Reading mutations in an antibody Fv against a Bacillales DUF5071 protein

The starting design is an antibody Fv modelled against a mostly helical surface of a DUF5071 domain-containing protein from Bacillales. Its CDR-H3 and CDR-L3 lie against a hydrophobic patch, CDR-H2 reaches an acidic stretch beside it, and CDR-L1 and CDR-L2 cover the other edge.

Target sequence: MLKKGWVYLEASVEQLLTLSEEEKRSNLPFVLEWLKVGEIERNEGLAELLLQYPAEITPFIFELLEGEAMDYDLKKWMMENVICKLPFFVKIALEEQLQRIAQLPTDEERKRKLHEVAQTVLDSFI

Starting design: VH: QVQLKESGPGLVAPSQSLSITCTVSGFPLRKYVFHWVRQPPGKGLEWLGVITRTGRTFYNSALMSRLSINRDNSKSQVFLKLNSLQTDDTAIYYCARTELLRLTLSEYWGQGTLVTVSA VL: DIQMTQSPASLSASVGETVTITCRASENIVDVLAWYQHKQGKSPQLLVYNAATLAEGVPSRFSGSGSGTQFSLKINSLQPEDFGSYYCQHLYDVTLTFGGGTKLEIK

A model of the two together, with the target as the first chain:
């Protein structure tokens, strides 16, 4: 439970999507933290919300793809549902890490097929 | 400090090829993405293409059949080549660097180099 | 390719006035848009990125706004150094198209 979260126990992605643009933006840091610790459902609505804020989520994605201690299931979900739909300039910023995962996966990444998902994202750059 | 400098041929005849070198100093080339932009006389800015840190390239759709961009990290250089030149390829050519997390083009630019395509 | 329609093409104003330049994208680009100033004989200079984020060192009299397909650059209290050309650019799709430009001239 996040001590300062406004929508921890009762929040749903549908509720977040009904907020004003200012309210969504101000809550975005909490949404990202909940996503990191697994306290928000990873669904189409969440992907829709994140895609409204490509610039704001890019640092989080960059650290996610570089971090070894990050949740592999989260990495996979992000690549499949969010990263592949991000604007071109975001994708080129992430390109080197995606190439590393696709071509030089760790044993854990290969086991979870992250290399195949990363390649799919790289193929979406066109 | 951070510097980018374009070096080109100045004057080139139609149907030949243009080669421009962007030489950088004050930072390691390998950590950055580079773009090329040009401005024909009396006209606006035109984006030409980008080269990623791994050497992958993406080009303006109108020019992609004639354009190639390369990089040599050991020489701190980025290269532009434009083939089958026409007189409307006359322009000032710029290279520009972009930081990864500042998801925008052209934080730092070279001073530009004029290339004139004339018979 | 996403087209950027920039207006006006030219604009005359006096020092101290406030001006607004607009840019329309042919498709939704969210907020993935930058503004540049380009003076004769100099390199383009980044003013605003992500539609509304002011670049480092740019005076606070500059501001960007908009999202989706409609964007504006506002310059409050024009200074002599603000005269020159201005361009928007999207960074959403592969061909990173610039607007046609706005020449800001002293009245």
């Amino acid at each position: 439970m996040l001590k300062k979260g406004w929508v921890y126990l009762e929040a749903s992605v549908e509720q977040l999507l009904t907020l004003s643009e200012e309210e969504k933006r101000s809550n975005l840091p909490f949404v990202l933290e909940w996503l990191k610790v697994g306290e928000i459902e990873r669904n189409e609505g969440l992907a829709e919300l994140l895609l409204q804020y490509p610039a704001e989520i890019t640092p989080f994605i960059f650290e996610l793809l570089e971090g070894e201690a990050m949740d592999y299931d989260l990495k996979k979900w992000m690549m499949e549902n969010v990263i592949c739909k991000l604007p071109f300039f975001v994708k080129i910023a992430l390109e080197e890490q995606l190439q590393r995962i696709a071509q030089l996966p760790t044993d854990e990444e290969r086991k979870r097929k992250l290399h195949e998902v990363a390649q799919t994202v790289l193929d979406s750059f066109i | 400090q951070v510097q980018l400098k374009e070096s080109g041929p100045g004057l080139v005849a139609p149907s030949q090829s243009l080669s421009i070198t962007c030489t950088v100093s004050g930072f390691p080339l390998r950590k950055y993405v580079f773009h090329w932009v040009r401005q024909p006389p009396g006209k606006g800015l035109e984006w030409l293409g980008v080269i990623t840190r791994t050497g992958r390239t993406f080009y303006n759709s109108a020019l992609m059949s004639r354009l190639s961009i390369n990089r040599d990290n050991s020489k701190s250089q980025v290269f532009l080549k434009l083939n089958s030149l026409q007189t409307d390829d006359t322009a000032i050519y710029y290279c520009a660097r972009t930081e990864l997390l500042r998801l925008t083009l052209s934080e730092y630019w070279g001073q530009g180099t004029l290339v004139t395509v004339s018979a | 390719d996403i087209q950027m329609t920039q207006s006006p093409a030219s604009l005359s104003a006096s020092v101290g006035e406030t001006v607004t330049i607009t840019c329309r994208a042919s498709e939704n680009i969210v907020d993935v848009l930058a503004w540049y100033q380009h003076k004769q004989g100099k390199s383009p200079q980044l003013l605003v990125y992500n539609a509304a984020t002011l670049a480092e060192g740019v005076p606070s009299r500059f501001s960007g706004s908009g999202s989706g397909t409609q964007f504006s650059l506002k310059i409050n209290s024009l200074q002599p150094e603000d005269f020159g050309s201005y361009y928007c650019q999207h960074l959403y799709d592969v061909t990173l198209t610039f607007g046609g430009g706005t020449k800001l001239e002293i009245k």

Numbering runs sequentially along each chain. Antibody residues are labelled heavy or light, and all others belong to the target. Each design is compared with the template, meaning the best design so far. All structures and binding effects here are computed estimates, and would take experiments to confirm.

Heavy R53→T replaces a CDR-H2 arginine that lies against target E96 and forms a salt bridge with it. The design is predicted to bind about as well as the template, which stays in place. Threonine hydrogen bonds to E96 instead, so a neutral polar partner seems enough for this glutamate.

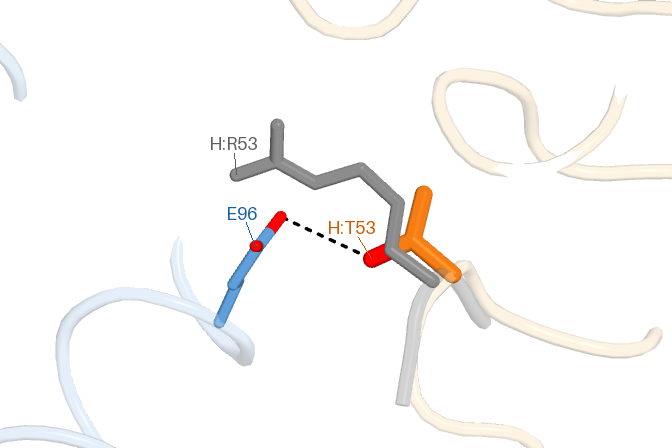
Heavy R53→T beside target E96, with the old side chain gray, the new one orange and target residues blue. These views use one predicted model apiece and draw its polar contacts as dashes; the text counts only contacts that most of the models share.

In CDR-H3, heavy L100→F puts an aromatic ring where leucine touches target F62 and A93. No real change in affinity is expected, and the template stays. Phenylalanine keeps both partners, suggesting that there is room for the ring but little to gain from it. Elsewhere, heavy R56 forms a salt bridge with E95 and heavy T54 stops packing against that glutamate.

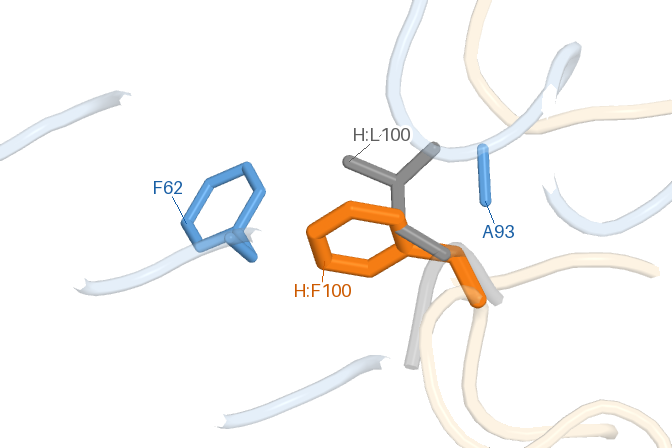
Heavy L100→F with target F62 and A93.

Heavy F58→D changes the CDR-H2 phenylalanine resting against target F88 and F125. This is expected to reduce affinity sharply, and the mutation is dropped. The model cannot place the complex with confidence, so there are no new contacts to interpret. A short, charged side chain is probably a poor substitute between aromatic rings, where it would shed water with no polar partner in return.

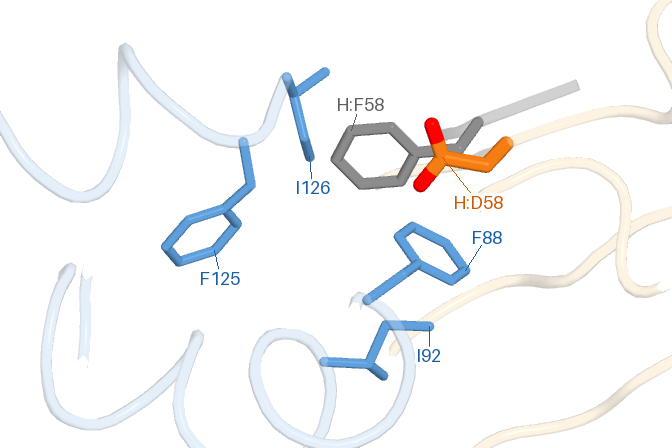
Heavy F58→D with target F88, I92, F125 and I126.

Heavy L100→I swaps the leucine against target F62 and A93 for its beta-branched isomer. Predicted binding is essentially unchanged, so leucine stays. Isoleucine reaches the same residues. Together with the phenylalanine result, this suggests a site that accepts hydrophobic side chains of several shapes.

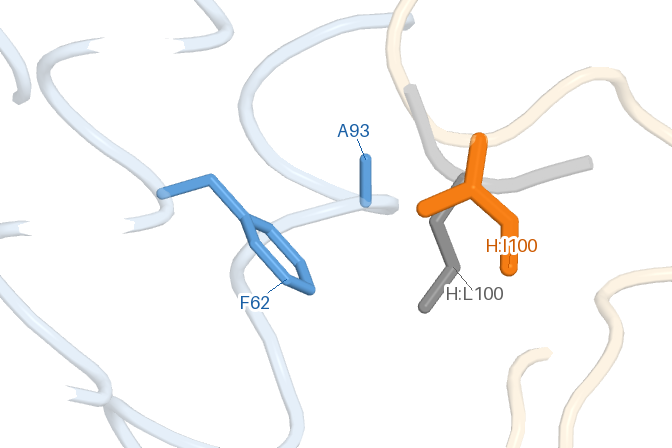
Heavy L100→I with target F62 and A93.

Light L91→M alters a CDR-L3 residue that packs against target F89 and also shares a backbone hydrogen bond with it. The design is predicted to bind worse and is set aside. Methionine still touches F89, but the hydrogen bond is gone, as is the contact of heavy F58 with F125 and some CDR-H2 packing on E95 and E96. New contacts, including heavy L100 with F89 and I92 and a light D31 salt bridge to R25, apparently do not compensate. The longer side chain may disturb how the loop's backbone meets the target.

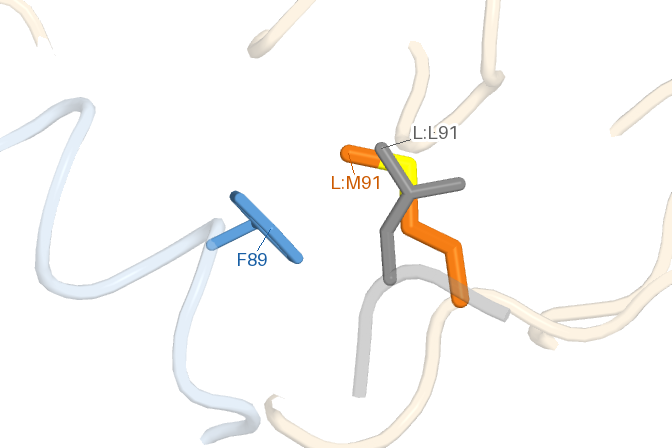
Light L91→M with target F89.

Back in CDR-H2, heavy T54→H replaces a threonine that hydrogen bonds to target E95 and packs against E95 and E96. It is predicted to bind much worse, and threonine is kept. Histidine touches only E96. Heavy R56 gains a salt bridge to E95, but the bulky ring seems unable to reproduce the close hydrogen bond of a small hydroxyl side chain.

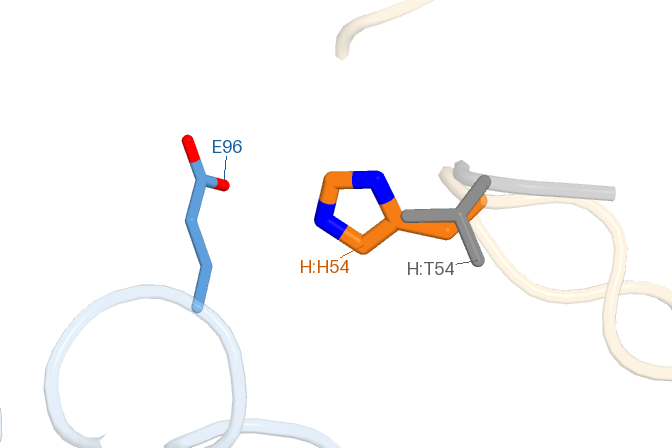
Heavy T54→H with target E96, showing the old binder overlaid on the new pose.

Heavy T54→Q puts a flexible amide in place of that same threonine next to target E95 and E96. This mutation is expected to reduce affinity and is not kept. Glutamine lies against Q99 instead, and heavy R53 loses its packing on E96, although heavy R56 engages E95 and heavy V33 reaches I92. Both replacements for threonine are larger and both lose its bond to E95, so size and geometry likely matter more than polarity alone.

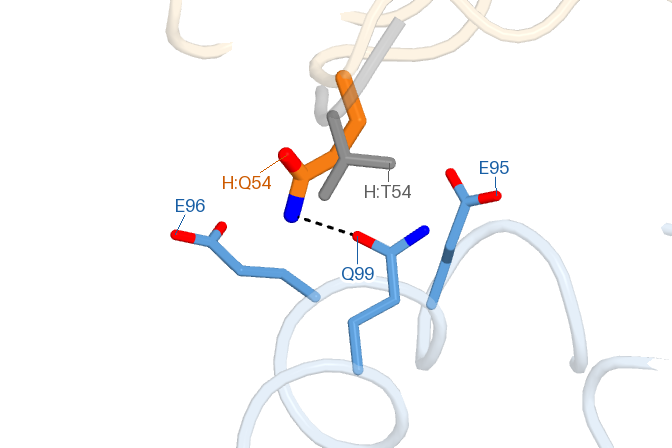
Heavy T54→Q with target E95, E96 and Q99.

Nearby, heavy T52→D replaces a threonine that packs against target I92 and E95 and hydrogen bonds to E95. The resulting design is predicted to bind worse, leaving the template as it is. The pose shifts, aspartate only grazes I92, and heavy R53 gives up its salt bridge with E96 while bonding to the I92 backbone. Repulsion is a likely cause, since a hydrogen bond donor next to a glutamate has become another negative charge.

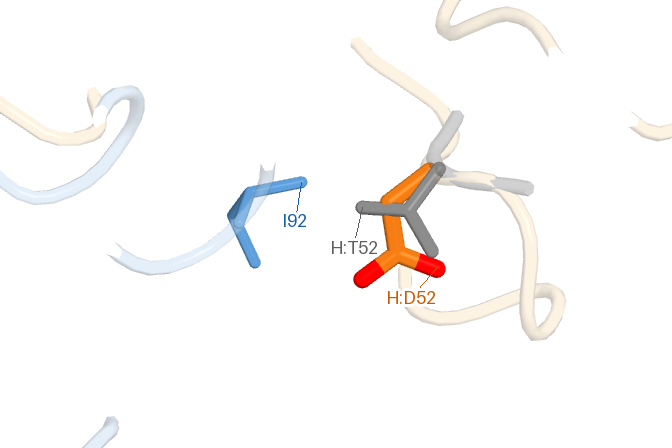
Heavy T52→D with target I92, showing the old binder overlaid on the new pose.

Light L96→V shortens a CDR-L3 side chain that sits against target F88. Affinity is expected to fall, so the mutation is discarded. Valine contacts F89 instead, heavy V50 makes the same switch, and heavy T52 loses its hold on E95. Leucine's shape may help seat F88 between the heavy and light chains.

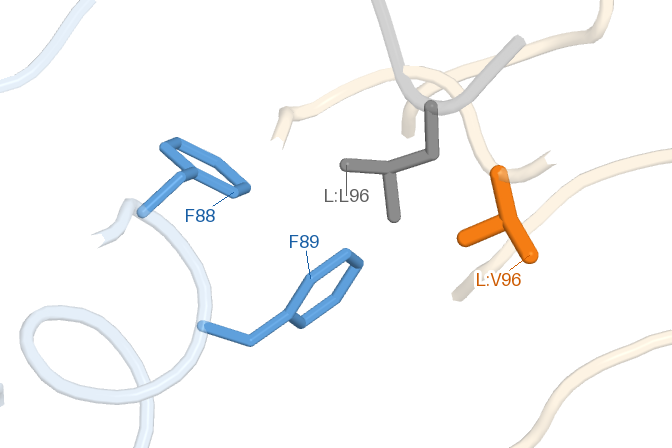
Light L96→V with target F88 and F89.

Heavy L103→V makes the same shortening in CDR-H3, where leucine touches target A55, F89 and V90. This design is predicted to bind much like the template and does not replace it. Valine keeps all those partners, so leucine's extra length appears dispensable here.

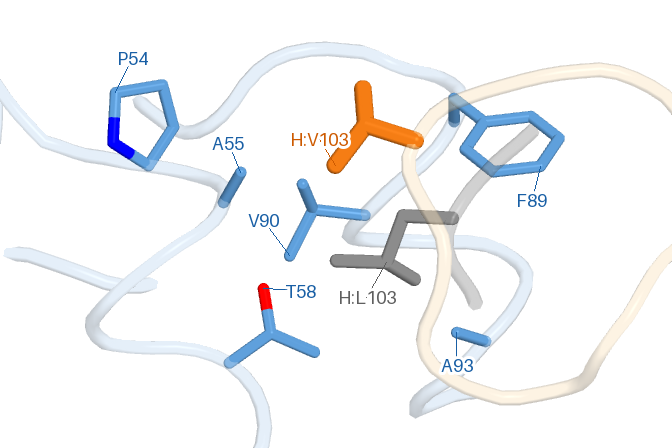
Heavy L103→V with target P54, A55, T58, F89, V90 and A93.

Light V94→M lengthens another CDR-L3 residue in contact with target F88. The expected effect on affinity is negligible, and valine stays. Methionine packs against F88 too and finds no new partner, which may explain why the added length earns nothing.

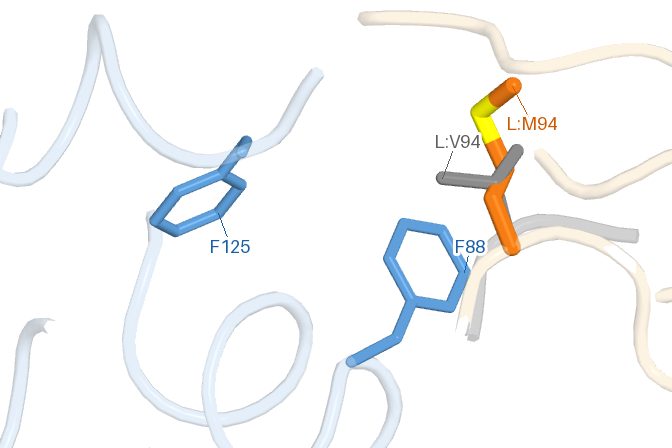
Light V94→M with target F88 and F125.

Heavy L101→T puts a smaller, polar residue in CDR-H3 where leucine lies against target F62. The design is predicted to bind better and becomes the template. Threonine itself hardly reaches F62, but its neighbors rearrange: heavy R102 now packs against F62 and heavy L100 reaches V90, while heavy L103 lets go of F89 and V90. Heavy R56 also bridges to E95, though that contact appears in less favorable designs too. The benefit probably comes from how the loop settles, more than from any contact threonine makes.

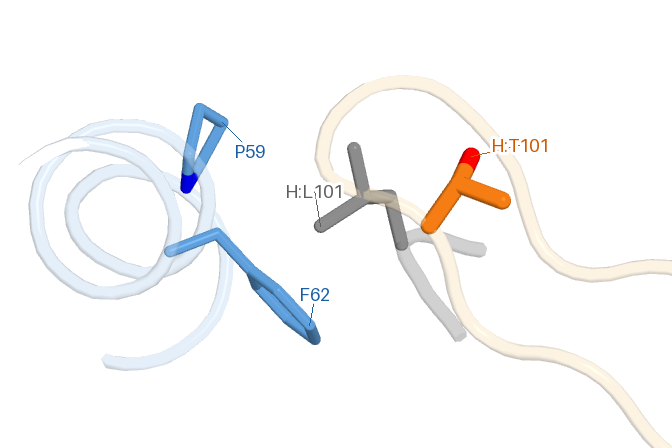
Heavy L101→T with target P59 and F62.

On this template, heavy F58→I replaces the ring touching target F88 and F125 with an aliphatic side chain. A large reduction in affinity is expected, and phenylalanine is retained. Isoleucine keeps F88 but misses F125, while heavy V50 loses F88 and heavy H35 loses F89. Since both aspartate and isoleucine fare badly, the position seems to need the reach and flat face of a ring, beyond simple hydrophobicity.

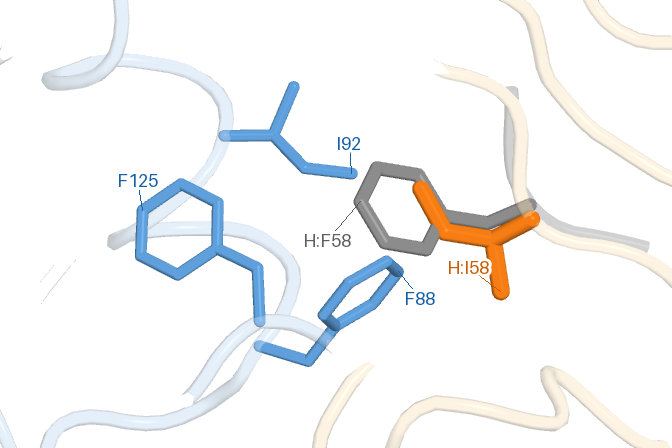
Heavy F58→I with target F88, I92 and F125.

Heavy R56→N removes a CDR-H2 arginine that, in the current template, forms a salt bridge with target E95 and a hydrogen bond with the L122 backbone. Predicted binding holds about level, so the template is unchanged. Asparagine hydrogen bonds to E95 and no longer reaches L122. As at heavy position 53, a neutral donor seems able to stand in for a positive charge.

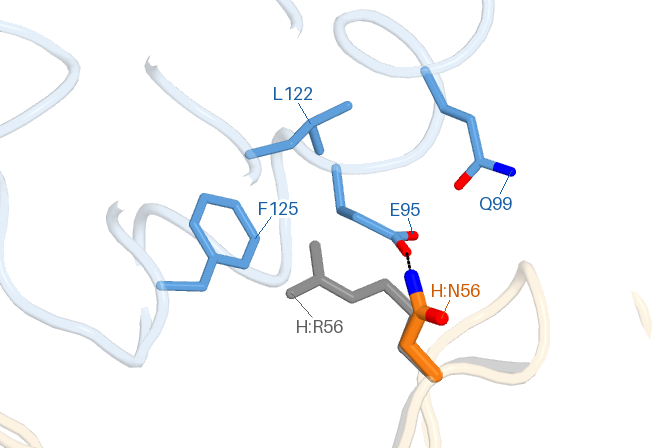
Heavy R56→N with target E95, Q99, L122 and F125.

Light L96→I keeps the size of the leucine against target F88 but moves its branch point. This design is predicted to bind worse and is not carried forward. Isoleucine still touches F88, and the loss of the light V94 contact with I126 only partly explains the result. Valine and isoleucine both branch next to the backbone, which may fit this site less well than leucine does.

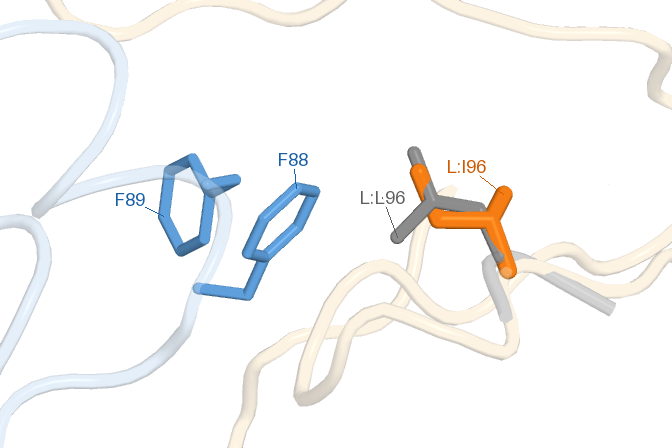
Light L96→I with target F88 and F89.

In CDR-L1, light V32→Q replaces a valine touching target P87 with a longer, polar side chain. The mutation is expected to enhance affinity, and it joins heavy L101→T in the template. Glutamine keeps the P87 contact, while neighboring light D31 now packs against P54 and A55 and hydrogen bonds to the A55 backbone. The gain is plausibly indirect, with glutamine helping the loop sit closer to the target.

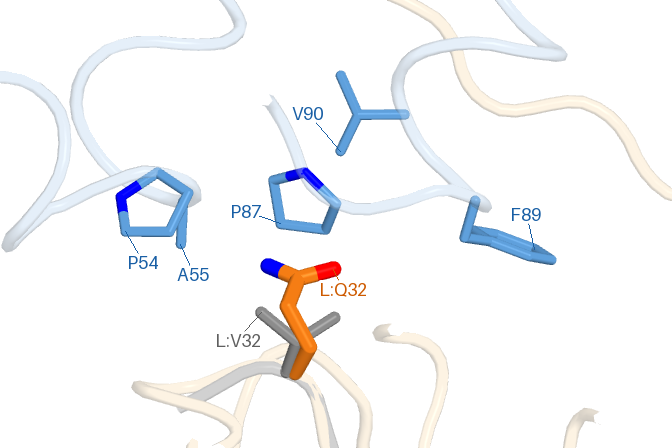
Light V32→Q with target P54, A55, P87, F89 and V90.

Light N50→Y places a large ring in CDR-L2 where asparagine touches target A55. The design is predicted to bind about the same, so asparagine remains. Tyrosine also rests on A55, while heavy H35 loses contact with F89 and heavy F58 with I126. The extra bulk seems tolerated but finds nothing new to hold.

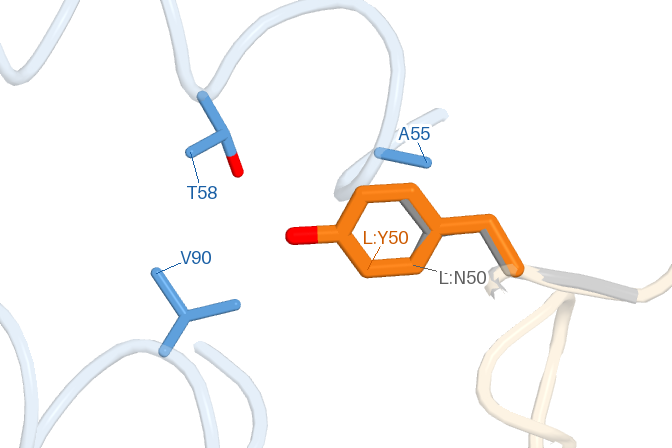
Light N50→Y with target A55, T58 and V90.

The best design overall carries heavy L101→T and light V32→Q. It is predicted to bind much better than the starting design, and its interface is modelled with confidence.

Final design: VH: QVQLKESGPGLVAPSQSLSITCTVSGFPLRKYVFHWVRQPPGKGLEWLGVITRTGRTFYNSALMSRLSINRDNSKSQVFLKLNSLQTDDTAIYYCARTELTRLTLSEYWGQGTLVTVSA VL: DIQMTQSPASLSASVGETVTITCRASENIVDQLAWYQHKQGKSPQLLVYNAATLAEGVPSRFSGSGSGTQFSLKINSLQPEDFGSYYCQHLYDVTLTFGGGTKLEIK

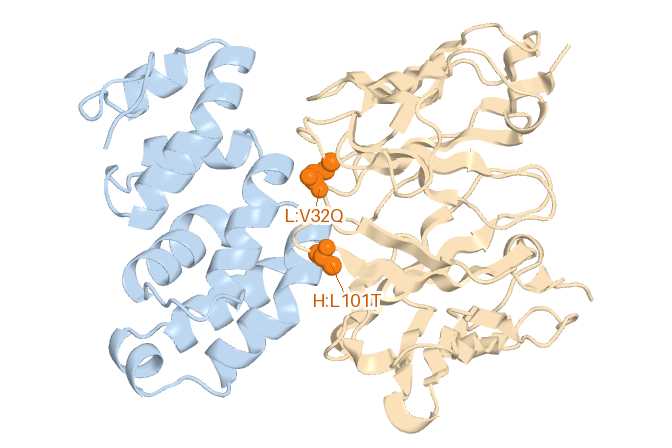
The whole final complex, with the target pale blue, the binder pale orange and the side chains that differ from the start as orange spheres.

For this target, the predictions favor a close hydrophobic fit around F88 and F89. That means an aromatic ring at heavy 58, reaching target F88, F125 and I126, and leucine at light 91 and light 96, with the CDR-L3 backbone hydrogen bonded to F88 and F89. Removing the ring is costly, and even conservative swaps of those leucines are expected to reduce affinity.

At target E95, the predictions favor small hydroxyl side chains, the threonines at heavy 52 and 54. Avoid a negative charge at the former and bulk at the latter. Heavy 53 and 56 can serve the target's glutamates with either arginine or the neutral polar residues tried. Heavy 100, heavy 103 and light 94 accept other hydrophobic side chains, and light 50 accepts a ring, all without predicted gain.

The modelled gains come from threonine at heavy 101 and glutamine at light 32, polar replacements for hydrophobic residues. They appear to work through their neighbors, letting heavy R102 meet target F62 and light D31 meet target P54 and A55.